User: The target is the IIA component of a fructose-subfamily PTS system from Bacillota.

Target sequence: MNIQEYISKDCVTFQLQADKKEAALKEMAELLYQAGKVKNLSLYLKAVEERELEYTTGIGGGIAIPHGKSATVPHACIAFGKSETGIAWNSLDEKPVYCVFMLAIPEHEDETHLDMLSTLARKLMHQEVQEALLQANDIDTFYQAIE

Starting nanobody, numbered sequentially: EVQLLESGGGEVQPGGSLRLSCAASGFIFRLYVMSWYRQAPGKQREWVSTIKPGGSTDYAESVKGRFTISRDNAKNTLYLQMSSLRAEDTAVYYCAALFILRLRGDYPPESDYEYWGQGTLVTVKP

Predicted structure:
Amino acid sequence: MNIQEYISKDCVTFQLQADKKEAALKEMAELLYQAGKVKNLSLYLKAVEERELEYTTGIGGGIAIPHGKSATVPHACIAFGKSETGIAWNSLDEKPVYCVFMLAIPEHEDETHLDMLSTLARKLMHQEVQEALLQANDIDTFYQAIE
Amino acid sequence: EVQLLESGGGEVQPGGSLRLSCAASGFIFRLYVMSWYRQAPGKQREWVSTIKPGGSTDYAESVKGRFTISRDNAKNTLYLQMSSLRAEDTAVYYCAALFILRLRGDYPPESDYEYWGQGTLVTVKP
């Protein structure tokens, strides 16, 4: 799976404004909505928030992978947001999150959901990828970092 | 390819001890919830114990105080230290793994676990 195919440049921000997890989830969902990737913002955001309440998506290394499955998502996609100041996410390593990858999944794509989460997590836990993401400030260097 | 390989089973007298190991490969072990299940002959498989990536643990009532689950993330290995063994503990013991991003609530049902070992037999003599 090529992660870049799922991340439109319209779904990337290097200046995530939120300073708290709830606001970050909303800001990321709005990014997907404004890009036309989710058809109903509040239904999609509710699915993401309900998932996050079950257990943290902060996997360590400054990375969170919040996600939601919703009938309002026509095609699987990913949004990326970078925080300069860090966001408390109750991560597994108890450190702030700086790189947020929000995964939007169609309702009927359970097997695709599992593959995307695992593939994304495996790539993002490489220290070289984490360091490249921290240095990326434009779309080209971002795509290069996750290549 | 994911592998979970249990070892450490065998025959033991009542009151004895065994230590089970589960060697994991093919996935990022430290991101997985790990559990032990067991299945006695003719019975349904039952939950024994769970350990989360952060180290929190939980136990079935029938094994509390006798069994200790632990993990070594550097060695990608899950353990079950069993003591004060009883005839009722005779079973095939399985390790199971669930990717932490798929965890829903504190207590995942058996059907949520993605990977299973082939099991190791523990026999406690009558």

Model: Every structure and binding outcome here is a prediction from a modeled interface, not a measurement.

User: Does histidine in place of the nanobody's Arg30 leave binding intact?

Model: Yes, predicted binding is essentially untouched. In CDR1, arginine only grazes target Met125, and histidine brushes target Ile59, Leu92 and Met125 just as lightly. Neither seems to contribute much, and the starting design remains the baseline.

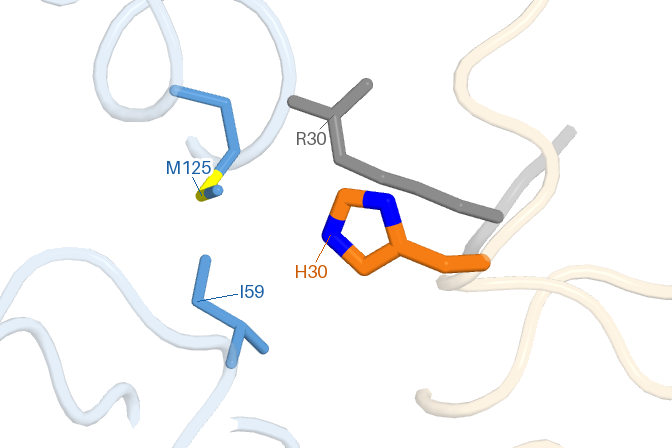
Histidine in place of Arg30 is shown near target Ile59 and Met125, with the old side chain gray, the new one orange and target residues blue. Only one of the repeated predictions is pictured each time, with dashes for its possible hydrogen bonds; the text follows the consensus of the predictions, so the two can differ.

User: Would glycine in place of Lys52, in CDR2, be worth keeping?

Model: No, predicted binding declines. Lysine rests against target Tyr55, while the glycine design cannot be placed reliably. Removing the side chain probably takes away useful cover for that aromatic ring.

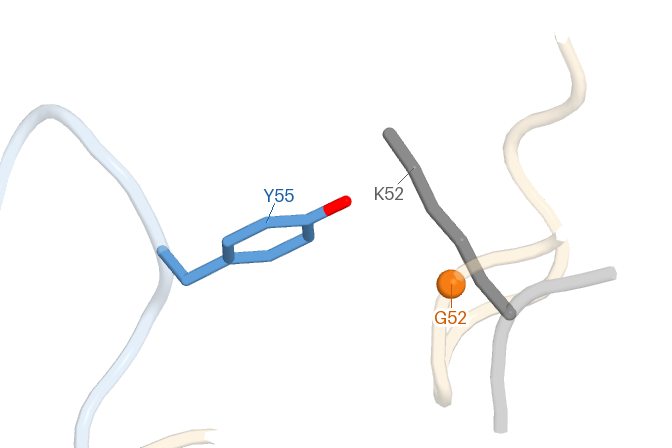
Glycine in place of Lys52 is shown with target Tyr55.

User: Tell me if asparagine in place of Leu101, with lysine in place of Gly105, compromises binding.

Model: Yes, predicted binding is severely compromised. In CDR3, Leu101 nestles among target Thr57, Ile59, Ile65 and Leu117 and makes a backbone hydrogen bond to target His67, while Gly105 skims target Glu54. The new design has no dependable binding position. A polar amide plausibly suits that greasy patch poorly, though this pair alone cannot assign blame.

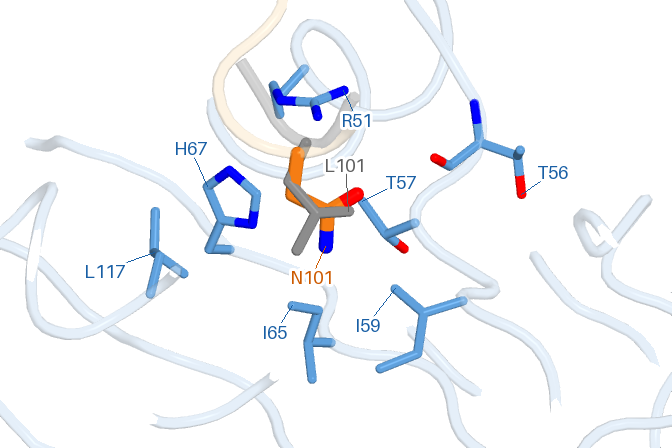
Asparagine in place of Leu101 is shown with target Thr57, Ile59, Ile65, His67 and Leu117.

User: Does tryptophan in place of Ile100, in CDR3, leave binding intact?

Model: No, it impairs modeled binding. Isoleucine leans on target Tyr55. Tryptophan keeps that contact, adds a backbone hydrogen bond there and reaches target Arg51, Thr57, Ile59, Ile65 and His67, while binder Arg104 meets target Glu109. However, binder Leu101 loses target Thr57 and Ile59, and binder Pro53 loses target Leu92. The bulky ring appears to gain its contacts at its neighbors' expense.

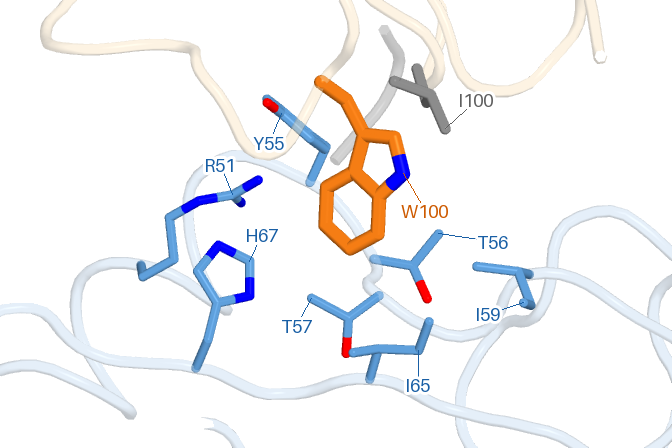
Tryptophan in place of Ile100 is shown with target Arg51, Tyr55, Thr57, Ile59, Ile65 and His67.

User: If arginine in place of Lys52 were adopted, would it be worth keeping?

Model: Not especially; predicted binding barely changes. Both lie against target Tyr55, suggesting that either long, positively charged side chain suits the ring. Lysine stays.

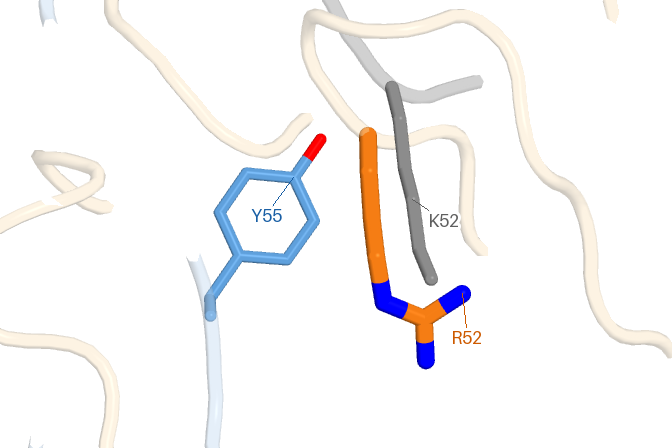
Arginine in place of Lys52 is shown with target Tyr55.

User: Tell me if tyrosine in place of Phe99 compromises binding.

Model: Yes, computed binding falls sharply. This CDR3 phenylalanine sits on a target helix at Leu117, Ser118 and Ala121, and with tyrosine no trustworthy arrangement emerges. The added hydroxyl may lack room or a hydrogen-bonding partner.

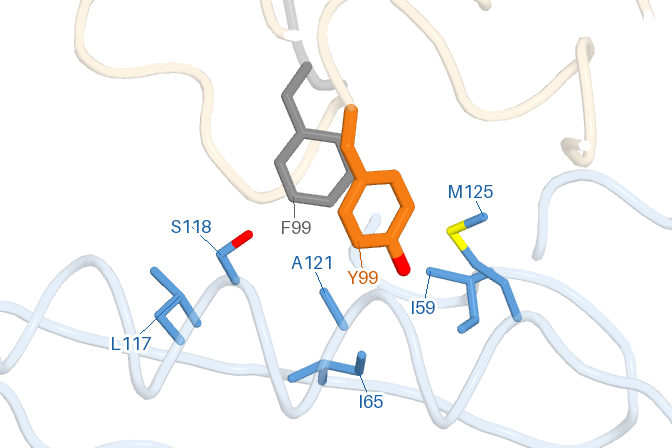
Tyrosine in place of Phe99 is shown with target Ile59, Ile65, Leu117, Ser118, Ala121 and Met125.

User: Does lysine in place of Gly105, on its own, leave binding intact?

Model: Yes, predicted binding is about the same, and glycine stays. Either residue only brushes target Glu54, so the opposite charge brings no evident benefit. This points to Asn101 as the likely problem in the earlier pair.

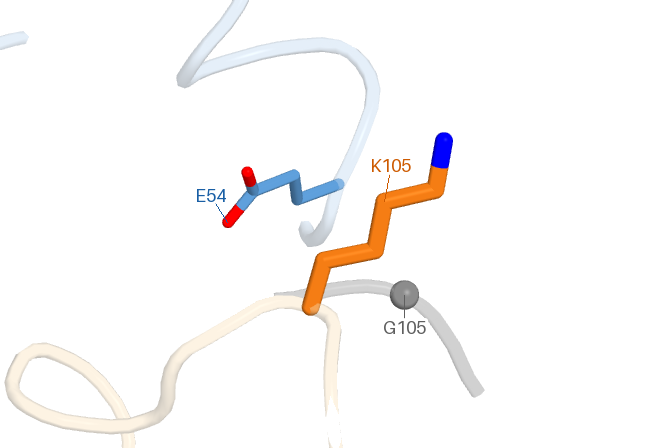
Lysine in place of Gly105 is shown with target Glu54.

User: Would leucine in place of the nanobody's Gly54 be worth keeping?

Model: Yes, predicted binding improves, and this becomes the baseline. The CDR2 glycine has no consistent contact, whereas leucine presses against target loop residues Tyr55 and Leu92 and makes a backbone hydrogen bond to that tyrosine. Binder Pro53 now also meets target Tyr55, and binder Ile100 gains a backbone hydrogen bond to target Arg51. Covering this nonpolar surface may help seat both binder loops.

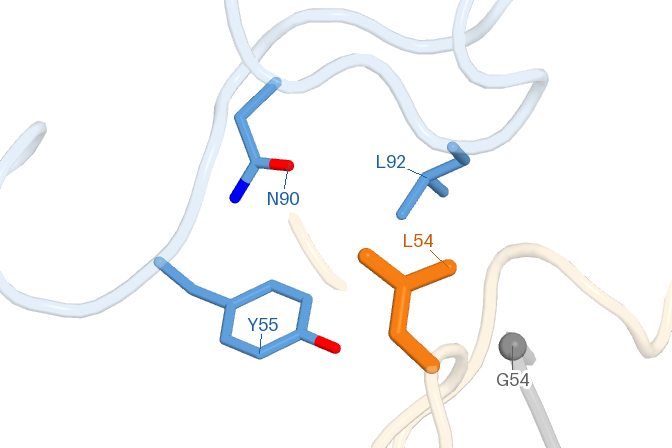
Leucine in place of Gly54 is shown with target Tyr55, Asn90 and Leu92.

User: Tell me if tyrosine in place of Phe99 compromises binding on this baseline.

Model: Yes, the predicted loss is again large. Phenylalanine here contacts target Ser118 and Ala121, while the tyrosine design's placement is uncertain. Binder Leu54 apparently cannot compensate for the hydroxyl.

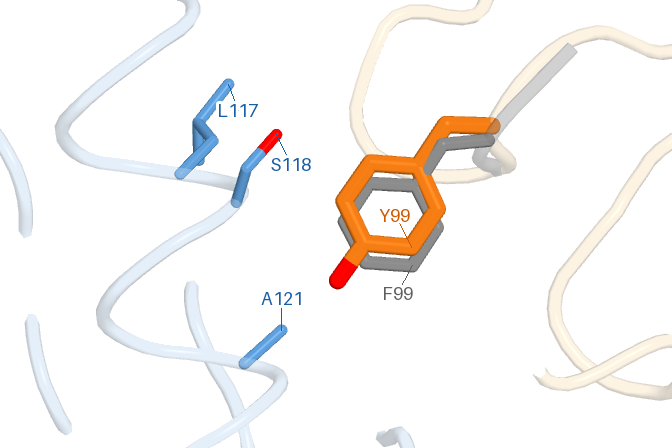
Tyrosine in place of Phe99 is shown with target Leu117, Ser118 and Ala121.

User: Does leucine in place of Phe99 leave binding intact?

Model: Yes, and it is predicted to improve it, so Leu99 joins the baseline. Contact shifts from target Ser118 and Ala121 to Leu117 and Ser118, and binder Ile100 gains target Leu92. A smaller side chain that is still hydrophobic may fit the helix more comfortably.

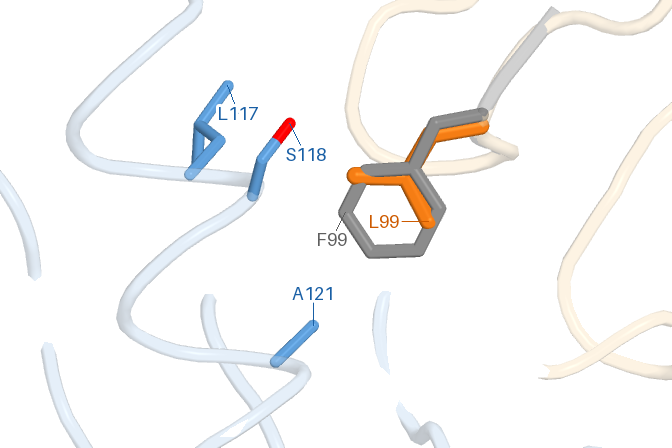
Leucine in place of Phe99 is shown with target Leu117, Ser118 and Ala121.

User: Would serine in place of Leu99, with valine in place of Leu101, be worth keeping?

Model: No, modeled binding declines steeply. Serine gives up target Leu117 and Ser118 and finds no lasting partner. Valine keeps target Ile65 and Leu117 and adds Ala121, but loses Thr57, Ile59 and His67, including the backbone hydrogen bond. Both side chains may be too short, though their effects cannot be separated.

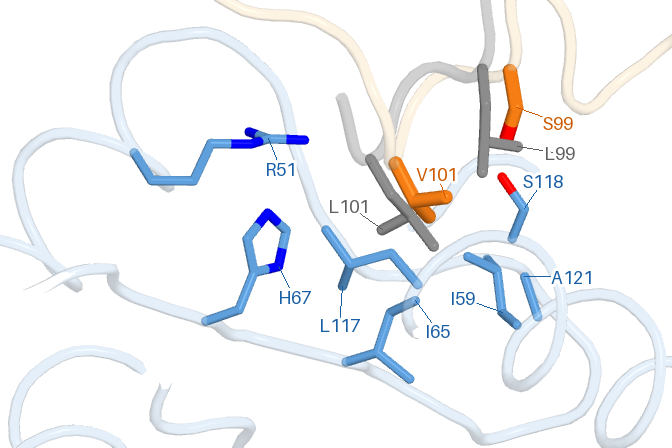
Serine in place of Leu99 and valine in place of Leu101 are shown with target Ile59, Ile65, His67, Leu117, Ser118 and Ala121.

User: Tell me if glycine in place of Leu54, with methionine in place of Ile100, compromises binding.

Model: No, predicted binding is intact but about level, so the baseline stands. Glycine keeps the backbone hydrogen bond to target Tyr55 but loses target Leu92. Methionine retains isoleucine's contacts with target Tyr55 and Leu92 and adds Thr56, Thr57 and Ile59. The backbone bond to target Arg51 passes from binder position 100 to Leu101. A gain at 100 may offset a loss at 54.

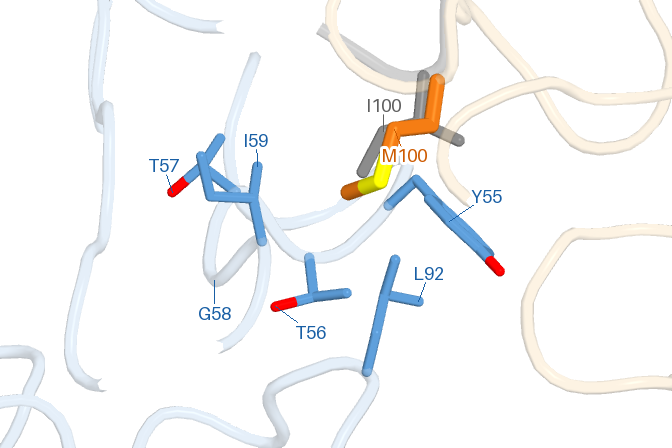
Methionine in place of Ile100 is shown with target Tyr55, Thr56, Thr57, Ile59 and Leu92.

User: Does phenylalanine in place of Ile100, with methionine in place of Asp106, leave binding intact?

Model: Yes, and predicted binding improves, so both enter the baseline. Phenylalanine keeps the backbone hydrogen bond to target Arg51 and the contacts with target Tyr55 and Leu92, adding Thr56, Thr57 and Ile59. Farther along CDR3, Asp106 lies near the likewise negative target Glu54; methionine removes that charge without making a stable contact. Binder Leu31 also gains target Met125. Fuller packing, less repulsion or both could explain the gain.

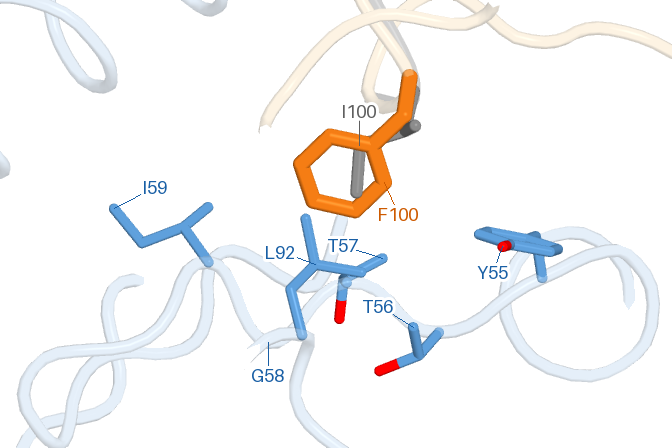
Phenylalanine in place of Ile100 is shown with target Tyr55, Thr56, Thr57, Ile59 and Leu92.

User: Would isoleucine in place of Lys52, with threonine in place of Phe100, be worth keeping?

Model: No, computed binding declines. Isoleucine still meets target Tyr55. Threonine keeps that tyrosine and the backbone bond to target Arg51, but loses target Thr56, Thr57, Ile59 and Leu92. Binder Leu54 stops packing against target Tyr55, although binder Glu114 gains a hydrogen bond to target Ser118. Thinner coverage of the target loops is a plausible cause, but either substitution could contribute.

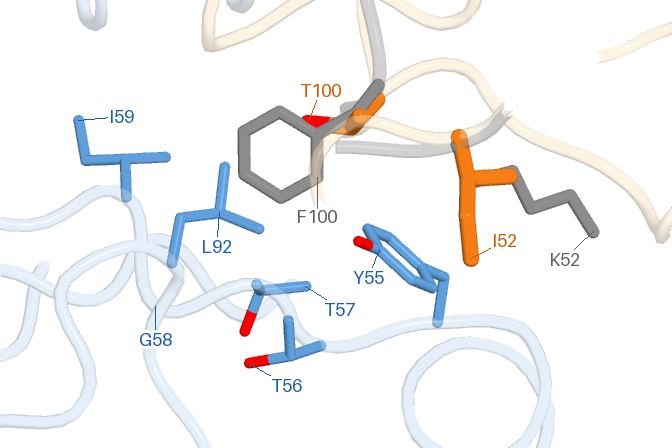
Isoleucine in place of Lys52 and threonine in place of Phe100 are shown with target Tyr55, Thr56, Thr57, Ile59 and Leu92.

User: Tell me if glutamine in place of Lys52 compromises binding.

Model: Yes, predicted binding is compromised. Glutamine touches target Tyr55 as lysine does, but binder Leu54 loses its packing there. Since arginine is tolerated, a long, positive side chain may matter, perhaps through attraction to the aromatic ring.

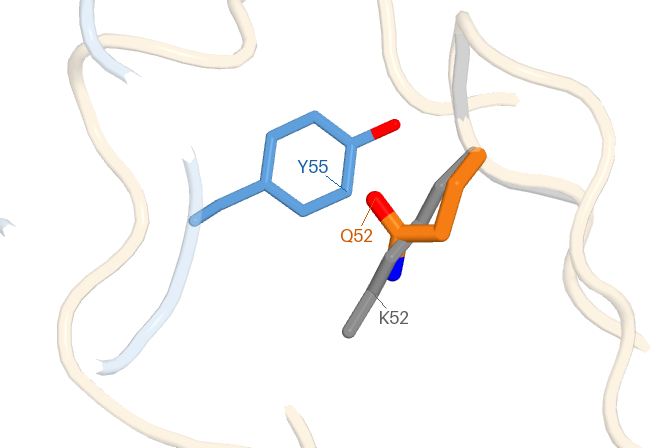
Glutamine in place of Lys52 is shown with target Tyr55.

User: Does lysine in place of Arg30, with phenylalanine in place of Leu101, leave binding intact?

Model: No, it greatly impairs modeled binding. Lysine, like arginine here, only grazes target Leu92 and Met125. Phenylalanine retains target Ile59, Ile65, His67 and Leu117 but loses Thr57 and the backbone bond to His67. Binder Leu99 loses the contact it has in this baseline with target Ala121, and binder Phe100 loses target Thr56 and its bond to target Arg51. Crowding at 101 seems the likelier cause, though it is not isolated.

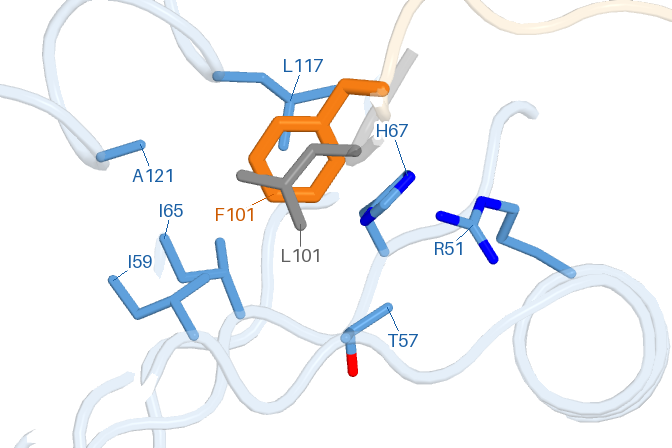
Phenylalanine in place of Leu101 is shown with target Thr57, Ile59, Ile65, His67 and Leu117.

User: If methionine in place of Pro53 were adopted, would it be worth keeping?

Model: No, predicted binding drops heavily. Methionine contacts target Tyr55 and Leu92 just as proline does, but binder Leu54 loses both its packing and its backbone bond with target Tyr55, and binder Leu31 loses target Met125. Proline's rigid ring probably holds CDR2 in a useful shape.

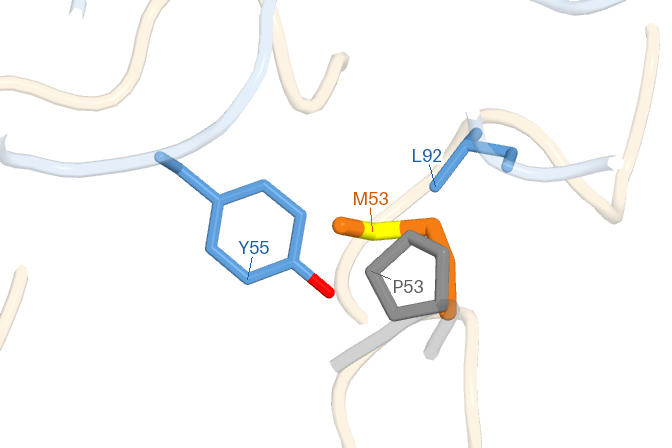
Methionine in place of Pro53 is shown with target Tyr55 and Leu92.

User: Which design comes out best overall?

Model: The one with leucine in place of both Gly54 and Phe99, phenylalanine in place of Ile100 and methionine in place of Asp106. It is predicted to bind far better than the start, and its interface is modeled with confidence.

Final sequence: EVQLLESGGGEVQPGGSLRLSCAASGFIFRLYVMSWYRQAPGKQREWVSTIKPLGSTDYAESVKGRFTISRDNAKNTLYLQMSSLRAEDTAVYYCAALLFLRLRGMYPPESDYEYWGQGTLVTVKP

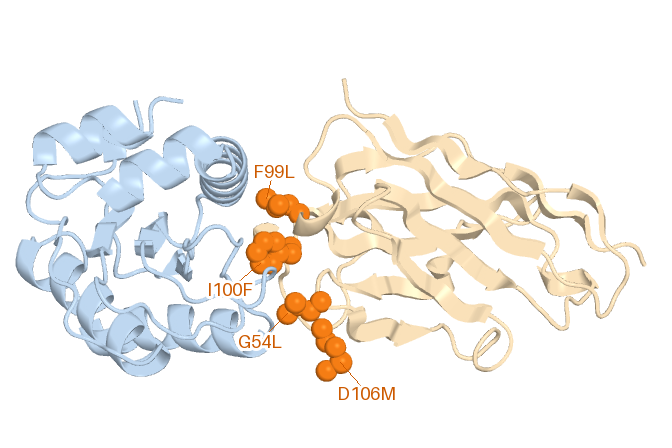
The whole final complex is shown with the target pale blue, the binder pale orange and the side chains that differ from the start as orange spheres.

User: What does this target want from a binder?

Model: The predictions favor closely sized hydrophobic side chains in CDR3: leucine at 99 against the target helix around Ser118, phenylalanine at 100 across target Tyr55, Thr56, Thr57, Ile59 and Leu92, and leucine at 101 among target Ile59, Ile65 and Leu117. The support for Phe100 is shared with removing the negative charge at 106. Backbone hydrogen bonds to target Arg51, Glu54 and His67 accompany this packing, and binder Arg102 hydrogen-bonds to target Ser118 and the backbone of target Leu114.

In CDR2, they favor surrounding target Tyr55 with a long, positive side chain at 52, proline at 53 and leucine at 54.

They disfavor glycine or glutamine at 52, methionine at 53, tyrosine at 99 and tryptophan at 100. Paired substitutions also caution against small polar residues at 99 or 100, and polar, shorter or bulkier ones at 101. Added contacts look most useful when neighboring residues keep their own.